The target is an HTH araC/xylS-type domain-containing protein from unclassified Paenibacillus.

Target sequence: MDWLARMNRAMDYIEMNLTEEIEVDKVAQKACCSSHQFLRMFSYITNVTLTEYIRRRRLTLAAIDLQNNKAKVIDIAFKYGYESPVIFVRAFQLMHGVTPAKVRQEVIELKAYPRLSFHN

Starting nanobody sequence: QVQLVESGGGLVQAGGSLRLSCAASGRTSSIGDMAWFRQAPGKEREFVAAVEWSGTTYYADSVKGRFTISRDNAKNTVFLQMNSLKPEDTAVYYCAAEDQSSLRGVLGEYDYWGQGTQVTVSS

Predicted starting complex, target first:
């Protein structure tokens, strides 16, 4: 499927690069369309912006990392593209409703944002 | 380029209400999240509220239950309804907007900022 295959290639690129800088031009290139067209189409289909999707995915993966390993909060913040642990902790608290420290200490059910895929 | 212009600030007695507006112009199709921050004299700028393009909202603990953020995507405008105002809410309020094409994906960080509007709450 040409259209579905192109969209899923764009999603694969995003998911493979959640711990790196993601460039909108490269995402759109994987979908064989312009950056403007991709951003509009993505929002229309998914009801969220591409930036909202990426942020939700990064903070979900960060929560999983906090529960599954002993890496420092600062290292997890940098892993997911945050320039400082203060910014990371605030974003994490806003989205998850709890601090990174609390997630590490307790078994807490968090809202998880799974990757998106496009299917017939 | 996006320009943000705040309005609706002023003087109000404690317990009163104000509604702030912020209109975006320019390349508004790239706008993602929009937010309000505030800065009192001698203090750091602090987060007040944010609303994602999709409608999801976030609030600082100090304003939950008193302030309501909303947006009109067709008009590229964000609003802050401020109720039950207190003297400690006195600050310059800044509108902020994310450029979604940068793909930073950082909740709480913004690319465009307004000039600010003064809110003064007297006792």
């Amino acid at each position: 499927m040409d259209w579905l295959a192109r969209m899923n290639r764009a999603m694969d690129y995003i998911e493979m690069n959640l711990t790196e800088e993601i460039e909108v031009d490269k995402v759109a290139q994987k979908a064989c369309c312009s950056s403007h067209q991709f951003l509009r189409m993505f929002s229309y289909i998914t009801n969220v912006t591409l930036t909202e999707y990426i942020r939700r995915r990064r903070l979900t993966l960060a929560a999983i990392d906090l529960q599954n390993n002993k890496a420092k909060v600062i290292d997890i913040a940098f892993k997911y593209g945050y320039e400082s642990p203060v910014i990371f902790v605030r974003a994490f608290q806003l989205m998850h409703g709890v601090t990174p420290a609390k997630v590490r200490q307790e078994v807490i059910e968090l809202k998880a944002y799974p990757r998106l895929s496009f299917h017939n | 380029q996006v320009q943000l212009v705040e309005s609706g600030g002023g003087l109000v007695q404690a317990g009163g209400s104000l509604r702030l507006s912020c209109a975006a112009s320019g390349r508004t199709s790239s706008i993602g999240d929009m937010a309000w921050f505030r800065q009192a004299p001698g203090k750091e700028r602090e987060f007040v509220a944010a609303v994602e393009w999709s409608g999801t909202t976030y609030y600082a603990d100090s304003v939950k239950g008193r302030f309501t953020i909303s947006r009109d995507n067709a008009k590229n405008t964000v609003f802050l309804q401020m109720n039950s105002l207190k003297p400690e809410d006195t600050a310059v309020y800044y509108c902020a907007a994310e450029d979604q094409s940068s793909l930073r994906g950082v909740l709480g960080e913004y690319d465009y900022w307004g000039q600010g509007t003064q809110v003064t709450v007297s006792s």

Every structure and every binding outcome described here comes from computer prediction, not from laboratory measurement.

## Round 1: S54N

The first substitution is in CDR2, the second of the nanobody's three binding loops (residues are numbered sequentially along each chain). Binder S54 rests against target V48 and hydrogen-bonds to target E52 through both its backbone and its side chain. S54N underperforms the starting design in silico by a wide margin, so the start remains the current lead. N54 now hydrogen-bonds to the backbone of target N47 instead, while neighboring W53 loses its packing against N47 and V48, and binder E98 loses its salt bridge with target R55. The larger asparagine probably disturbs a spot that suits a small side chain.

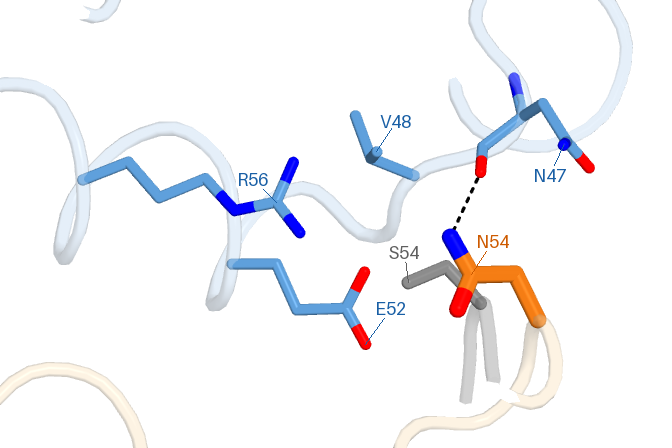
S54N in close-up, with the old side chain in gray, the new one in orange and target residues N47, V48, E52 and R56 in blue. In every panel, a dashed line is a polar contact in that particular model; the discussion ignores those that don't recur across predictions.

## Round 2: L103W

L103 lies in CDR3, the third binding loop, and its side chain is surrounded by target I22, E23, V24, L50 and I54. The substitution exchanges one hydrophobic side chain for a much bulkier, aromatic one. Predicted binding is reduced, and L103 stays. W103 keeps I54 and picks up T51, but loses I22, E23, V24 and L50. A likely reason is size: tryptophan seems too large to settle where leucine does.

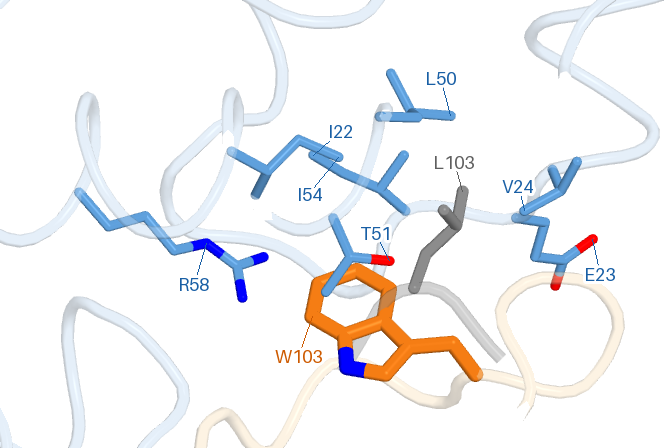
L103W in close-up, with target residues I22, E23, V24, L50, T51, I54 and R58.

## Round 3: L103I and R104E

Two neighbors in CDR3 change together. L103 makes the hydrophobic contacts described in Round 2, and R104 forms a salt bridge with target E83. The pair is predicted to impair binding severely, and the current lead is unchanged. The model gives no dependable placement for either new side chain, so their contacts cannot be read. R104E does put a negative charge where a positive one had paired with E83, which may well be costly, but the share owed to L103I remains unknown.

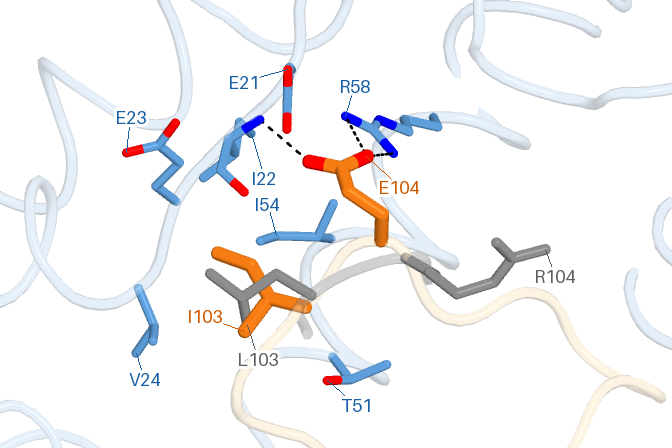
L103I and R104E in close-up, with target residues E21, I22, E23, V24, T51, I54 and R58.

## Round 4: Q100E

Q100, also in CDR3, sits against target T49, and its backbone hydrogen-bonds to T51. The substitution keeps the side chain's size nearly constant but adds a negative charge. Here the predicted effect is positive, and Q100E is carried forward in the current lead. E100 still lies against T49. Its own backbone bond to T51 is gone, but G105 now makes backbone hydrogen bonds to T51 and R58, and L107 makes one to Y82. These new loop contacts may contribute to the gain, though they do not show what the added charge itself does.

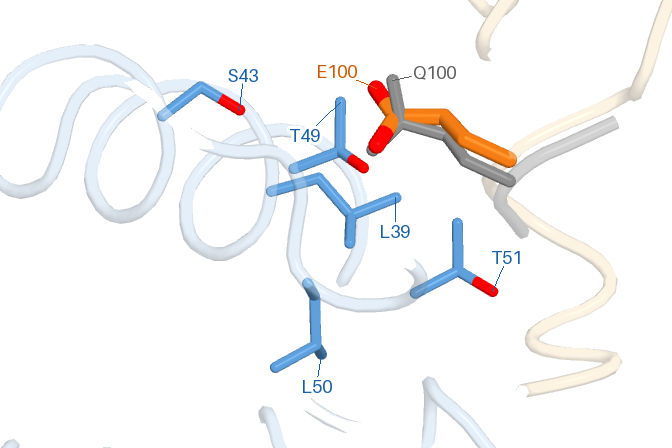
Q100E in close-up, with target residues L39, S43, T49, L50 and T51.

## Round 5: E98N and E109R

Both substitutions remove a negative charge from CDR3. E98 hydrogen-bonds to target T51 and forms a salt bridge with target R55; E109 sits near target E83, a like charge. Predicted affinity falls sharply, and neither substitution is kept. No reliable pose is available for the new side chains. On paper, arginine should suit E83 better than glutamate does, so the loss of E98's charge pairing with R55 is a plausible culprit, but the two effects are not separated.

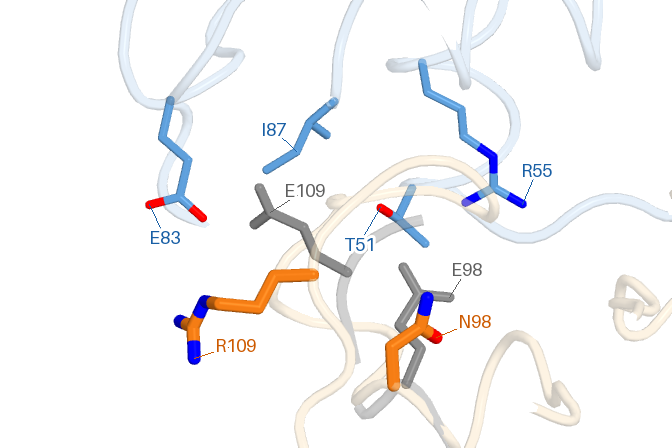
E98N and E109R laid onto the earlier design's pose, with target residues T51, R55, E83 and I87.

## Round 6: E52I and R104Y

Binder E52, in CDR2, forms salt bridges with target R55 and R56, although it also lies against the target's own E52. R104, in CDR3, now contributes a backbone hydrogen bond to target R58. With both replaced, the design underperforms the current lead in silico by a large margin, and the lead stands. The new side chains again have no trustworthy placement. Isoleucine cannot pair with arginine, which probably hurts, but R104Y may share the blame.

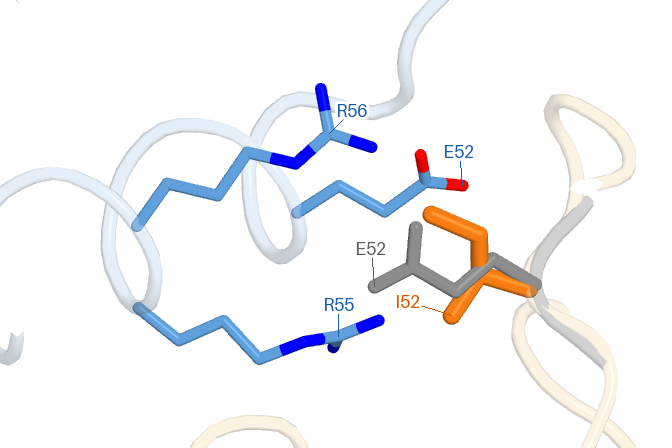
E52I laid onto the earlier design's pose, with target residues E52, R55 and R56.

## Round 7: S101L and L107G

These CDR3 substitutions move hydrophobic bulk from one position to another. S101 only grazes target V24 and L39, whereas L107 packs against R55, A91 and L94 and makes a backbone hydrogen bond to Y82. The combination outperforms the current lead in silico, so both substitutions are carried forward. L101 now lies against H36 and L39, while G107 has only slight contact with Y82 and I87. G105's backbone bond shifts to R55, and E98 gives up its salt bridge there. Leucine's new hydrophobic contact is a reasonable explanation, but the pair cannot be split.

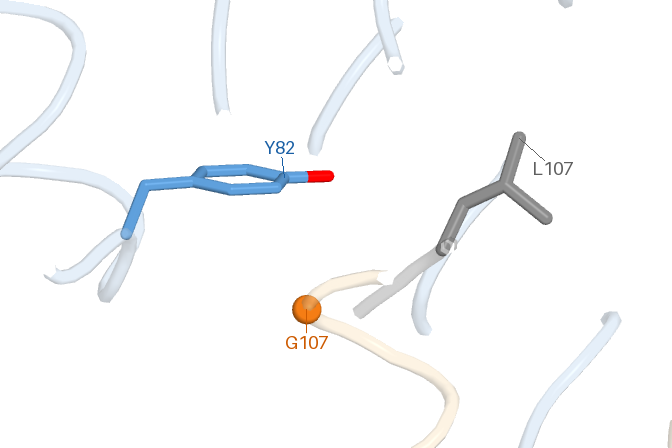
L107G, with the old binder laid onto the new pose, and target residue Y82.

## Round 8: S29K and G107N

S29, in CDR1, the first binding loop, just reaches target H36, and G107 touches Y82 and I87 lightly. Adding a charged side chain at one position and a polar one at the other leaves predicted binding essentially unchanged, and the current lead is retained. K29 finds no steady partner. N107 hydrogen-bonds to R58 and to the backbone of Y80, and sits against G81 and Y82. Contacts lost by L103 to I54 and by V106 to R55 may offset these gains.

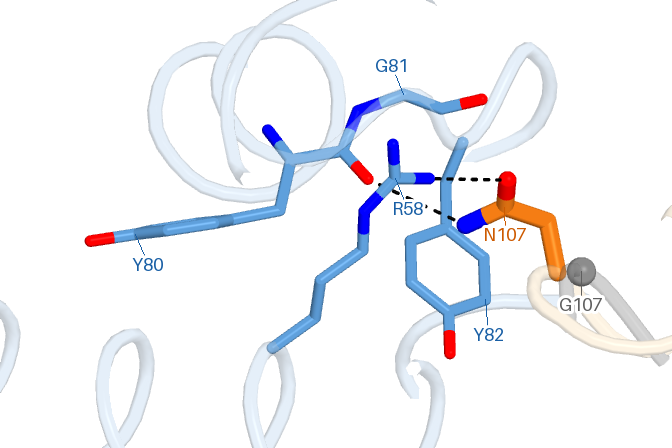
G107N in close-up, with target residues R58, Y80, G81 and Y82.

## Round 9: S29F

Position 29 is now tested alone, with a large aromatic side chain in place of the serine that lightly touches H36. S29F is predicted to impair binding strongly, and S29 stays. F29 does pack against H36, and E100 gains hydrogen bonds to T49 and T51. However, E98 loses its bond to T51, L103 its packing there, and G105 its backbone bond to R55. The bulk of phenylalanine may shift the other loops, though the contacts alone do not fully explain so large a drop.

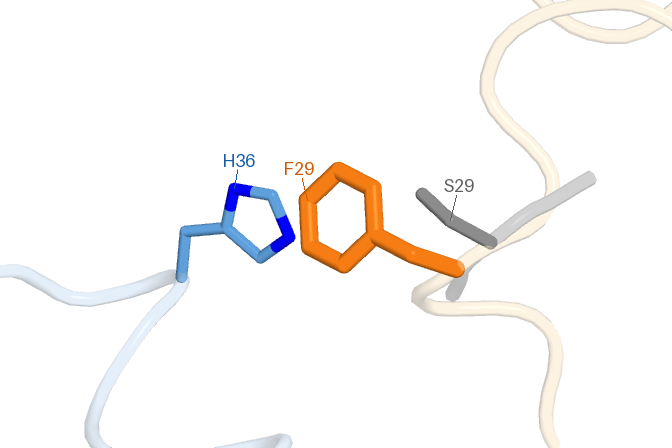
S29F in close-up, with target residue H36.

## Round 10: S29G and G107P

Both starting residues make only faint contacts: S29 with H36, and G107 with Y82 and I87. The predicted effect of the pair is strongly negative, leaving the current lead in place. G29 has no steady contact, while P107 packs against R55 and Y82. Elsewhere, E98 loses its hydrogen bond to T51, G105 its backbone bond to R55, and V106 its packing against T51. Those losses probably outweigh proline's added contact, but neither substitution can be singled out.

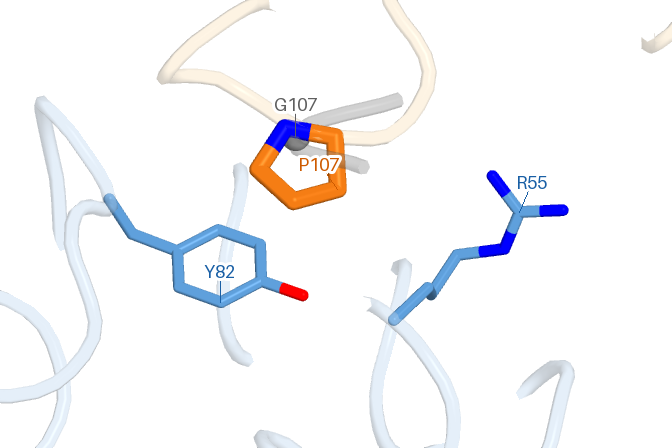
G107P in close-up, with target residues R55 and Y82.

## Round 11: D33M and L101Y

D33, in CDR1, forms a salt bridge with target R55 but also sits near target E52, a like charge. L101 rests against H36 and L39. Replacing both yields a predicted affinity level with that of the current lead, which is kept. M33 lies against R55, and Y101 reaches S35 as well as H36 and L39. E98 regains its salt bridge with R55, while binder E52 loses its own with R56. Gains and losses appear to balance.

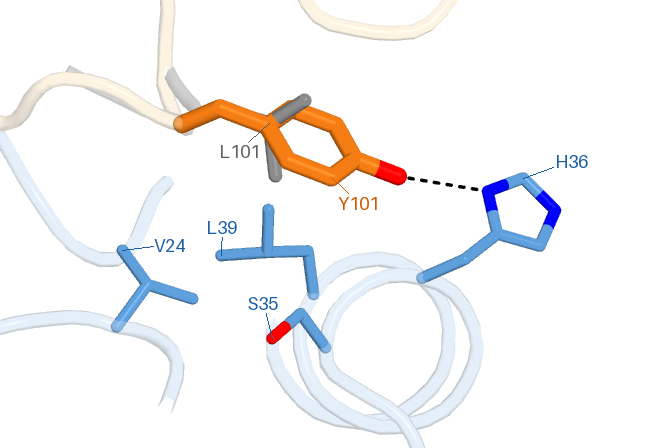
L101Y in close-up, with target residues V24, S35, H36 and L39.

## Round 12: G105A

G105, in CDR3, has no side chain, but its backbone hydrogen-bonds to target R55. Alanine adds a single methyl group. Even so, predicted binding is greatly reduced, and glycine remains. A105 hardly contacts R55, and the backbone bond is gone, despite a regained salt bridge between E98 and R55. Even this small increase in size is probably poorly tolerated here.

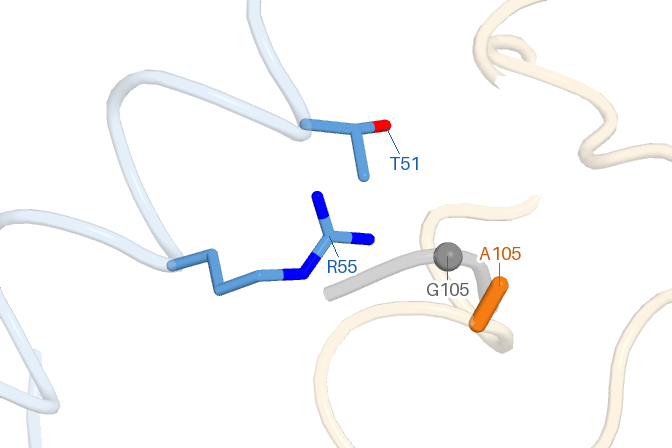
G105A in close-up, with target residues T51 and R55.

## Round 13: G105K and G107F

Two CDR3 glycines become large: G105, with its backbone bond to R55, and G107, with its light contact to Y82 and I87. The double substitution underperforms in silico by a wide margin, so the current lead holds. K105 packs against R58 and no longer bonds to R55, while F107 gains contact with R55, A91 and L94. The size of lysine at 105 is a likely problem, though F107 may add to it.

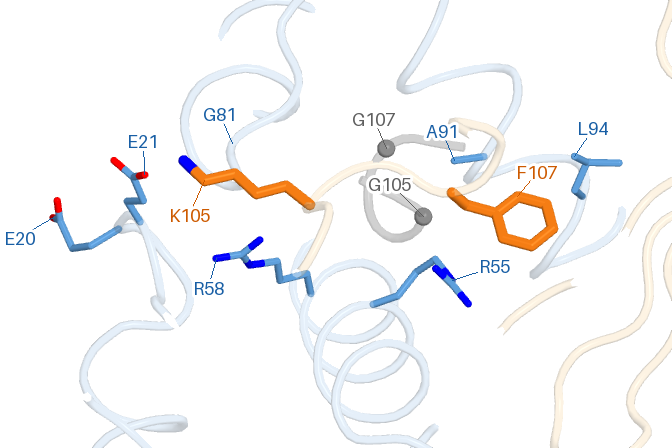
G105K and G107F, with the old binder laid onto the new pose, and target residues E20, E21, R55, R58, G81, A91 and L94.

## Round 14: G107N

This round tests asparagine at 107 by itself, replacing the glycine that skims Y82 and I87. The prediction barely moves, and G107 is retained. N107 hydrogen-bonds to R58 and packs against Y82, F47 gains contact with R90, and V106 loses R55. The polar side chain finds partners, but they seem to bring no net benefit.

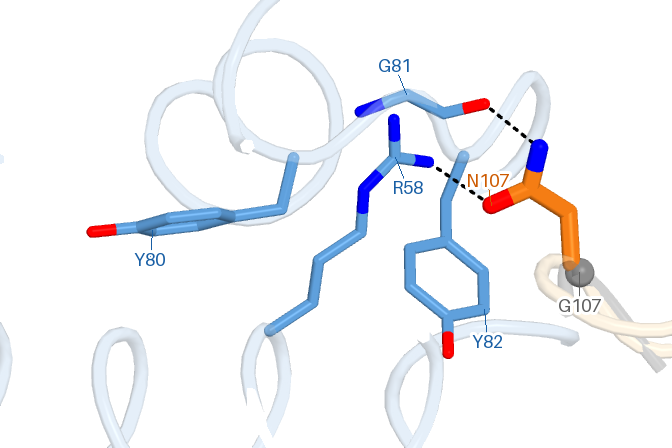
G107N in close-up, with target residues R58, Y80, G81 and Y82.

## Round 15: D33Q

D33 still pairs with target R55 while sitting near the like charge of target E52. Glutamine is polar but uncharged. D33Q is predicted to improve binding, and it joins the current lead. Q33 makes only slight contact with R55, but E98 recovers its salt bridge there and E100 gains a hydrogen bond to T49. Binder E52 loses its salt bridge with R56, and W53 and S54 lose backbone bonds to target E52. Relief from the repulsion between D33 and target E52 may explain the gain.

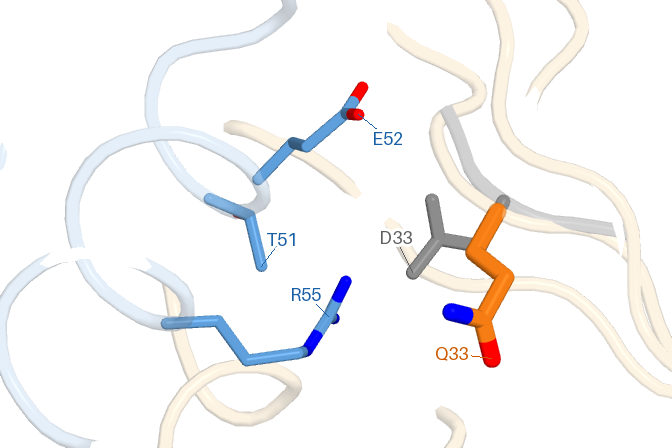
D33Q in close-up, with target residues T51, E52 and R55.

## The final design

The best design overall is the lead after Round 15, carrying D33Q, Q100E, S101L and L107G. Its predicted binding is much improved over the start.

Final nanobody sequence: QVQLVESGGGLVQAGGSLRLSCAASGRTSSIGQMAWFRQAPGKEREFVAAVEWSGTTYYADSVKGRFTISRDNAKNTVFLQMNSLKPEDTAVYYCAAEDELSLRGVGGEYDYWGQGTQVTVSS

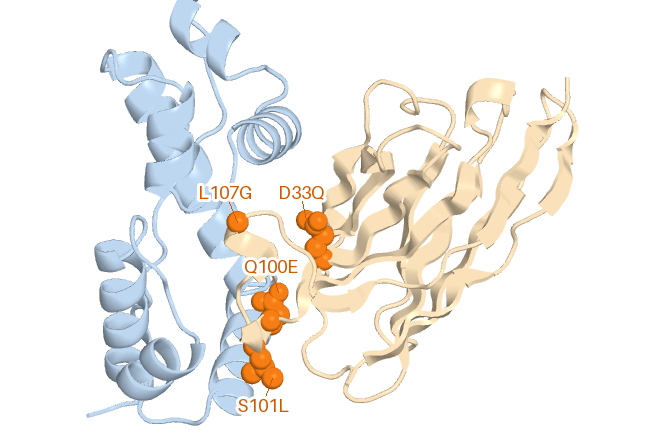
The whole final complex, with the target in pale blue, the binder in pale orange and the side chains that differ from the start as orange spheres.

## What this target wants from a binder

The predictions favor a hydrophobic CDR3 anchor at 103, where leucine reaches I22, E23, V24, L50, T51 and I54. Tryptophan is disfavored there; isoleucine was tried only alongside R104E. A second hydrophobic contact at 101, against H36 and L39, looks useful, though leucine arrived there together with L107G.

Around target R55, negative charge at binder positions 52 and 98 appears valuable, but both were replaced only in pairs. Charge needs careful placement: glutamate is favored at 100, near T49 and T51, whereas neutral glutamine is favored over aspartate at 33, near target E52.

Small residues matter too. The predictions favor serine at 54 over asparagine, and glycine at 105, where even alanine is costly. Phenylalanine at 29 is best avoided, even though it gains a contact. Position 107 accepts glycine or asparagine about equally; proline and phenylalanine appeared there only in poorly predicted pairs. The broader lesson is that a new contact helps only if the rest of the interface keeps its own.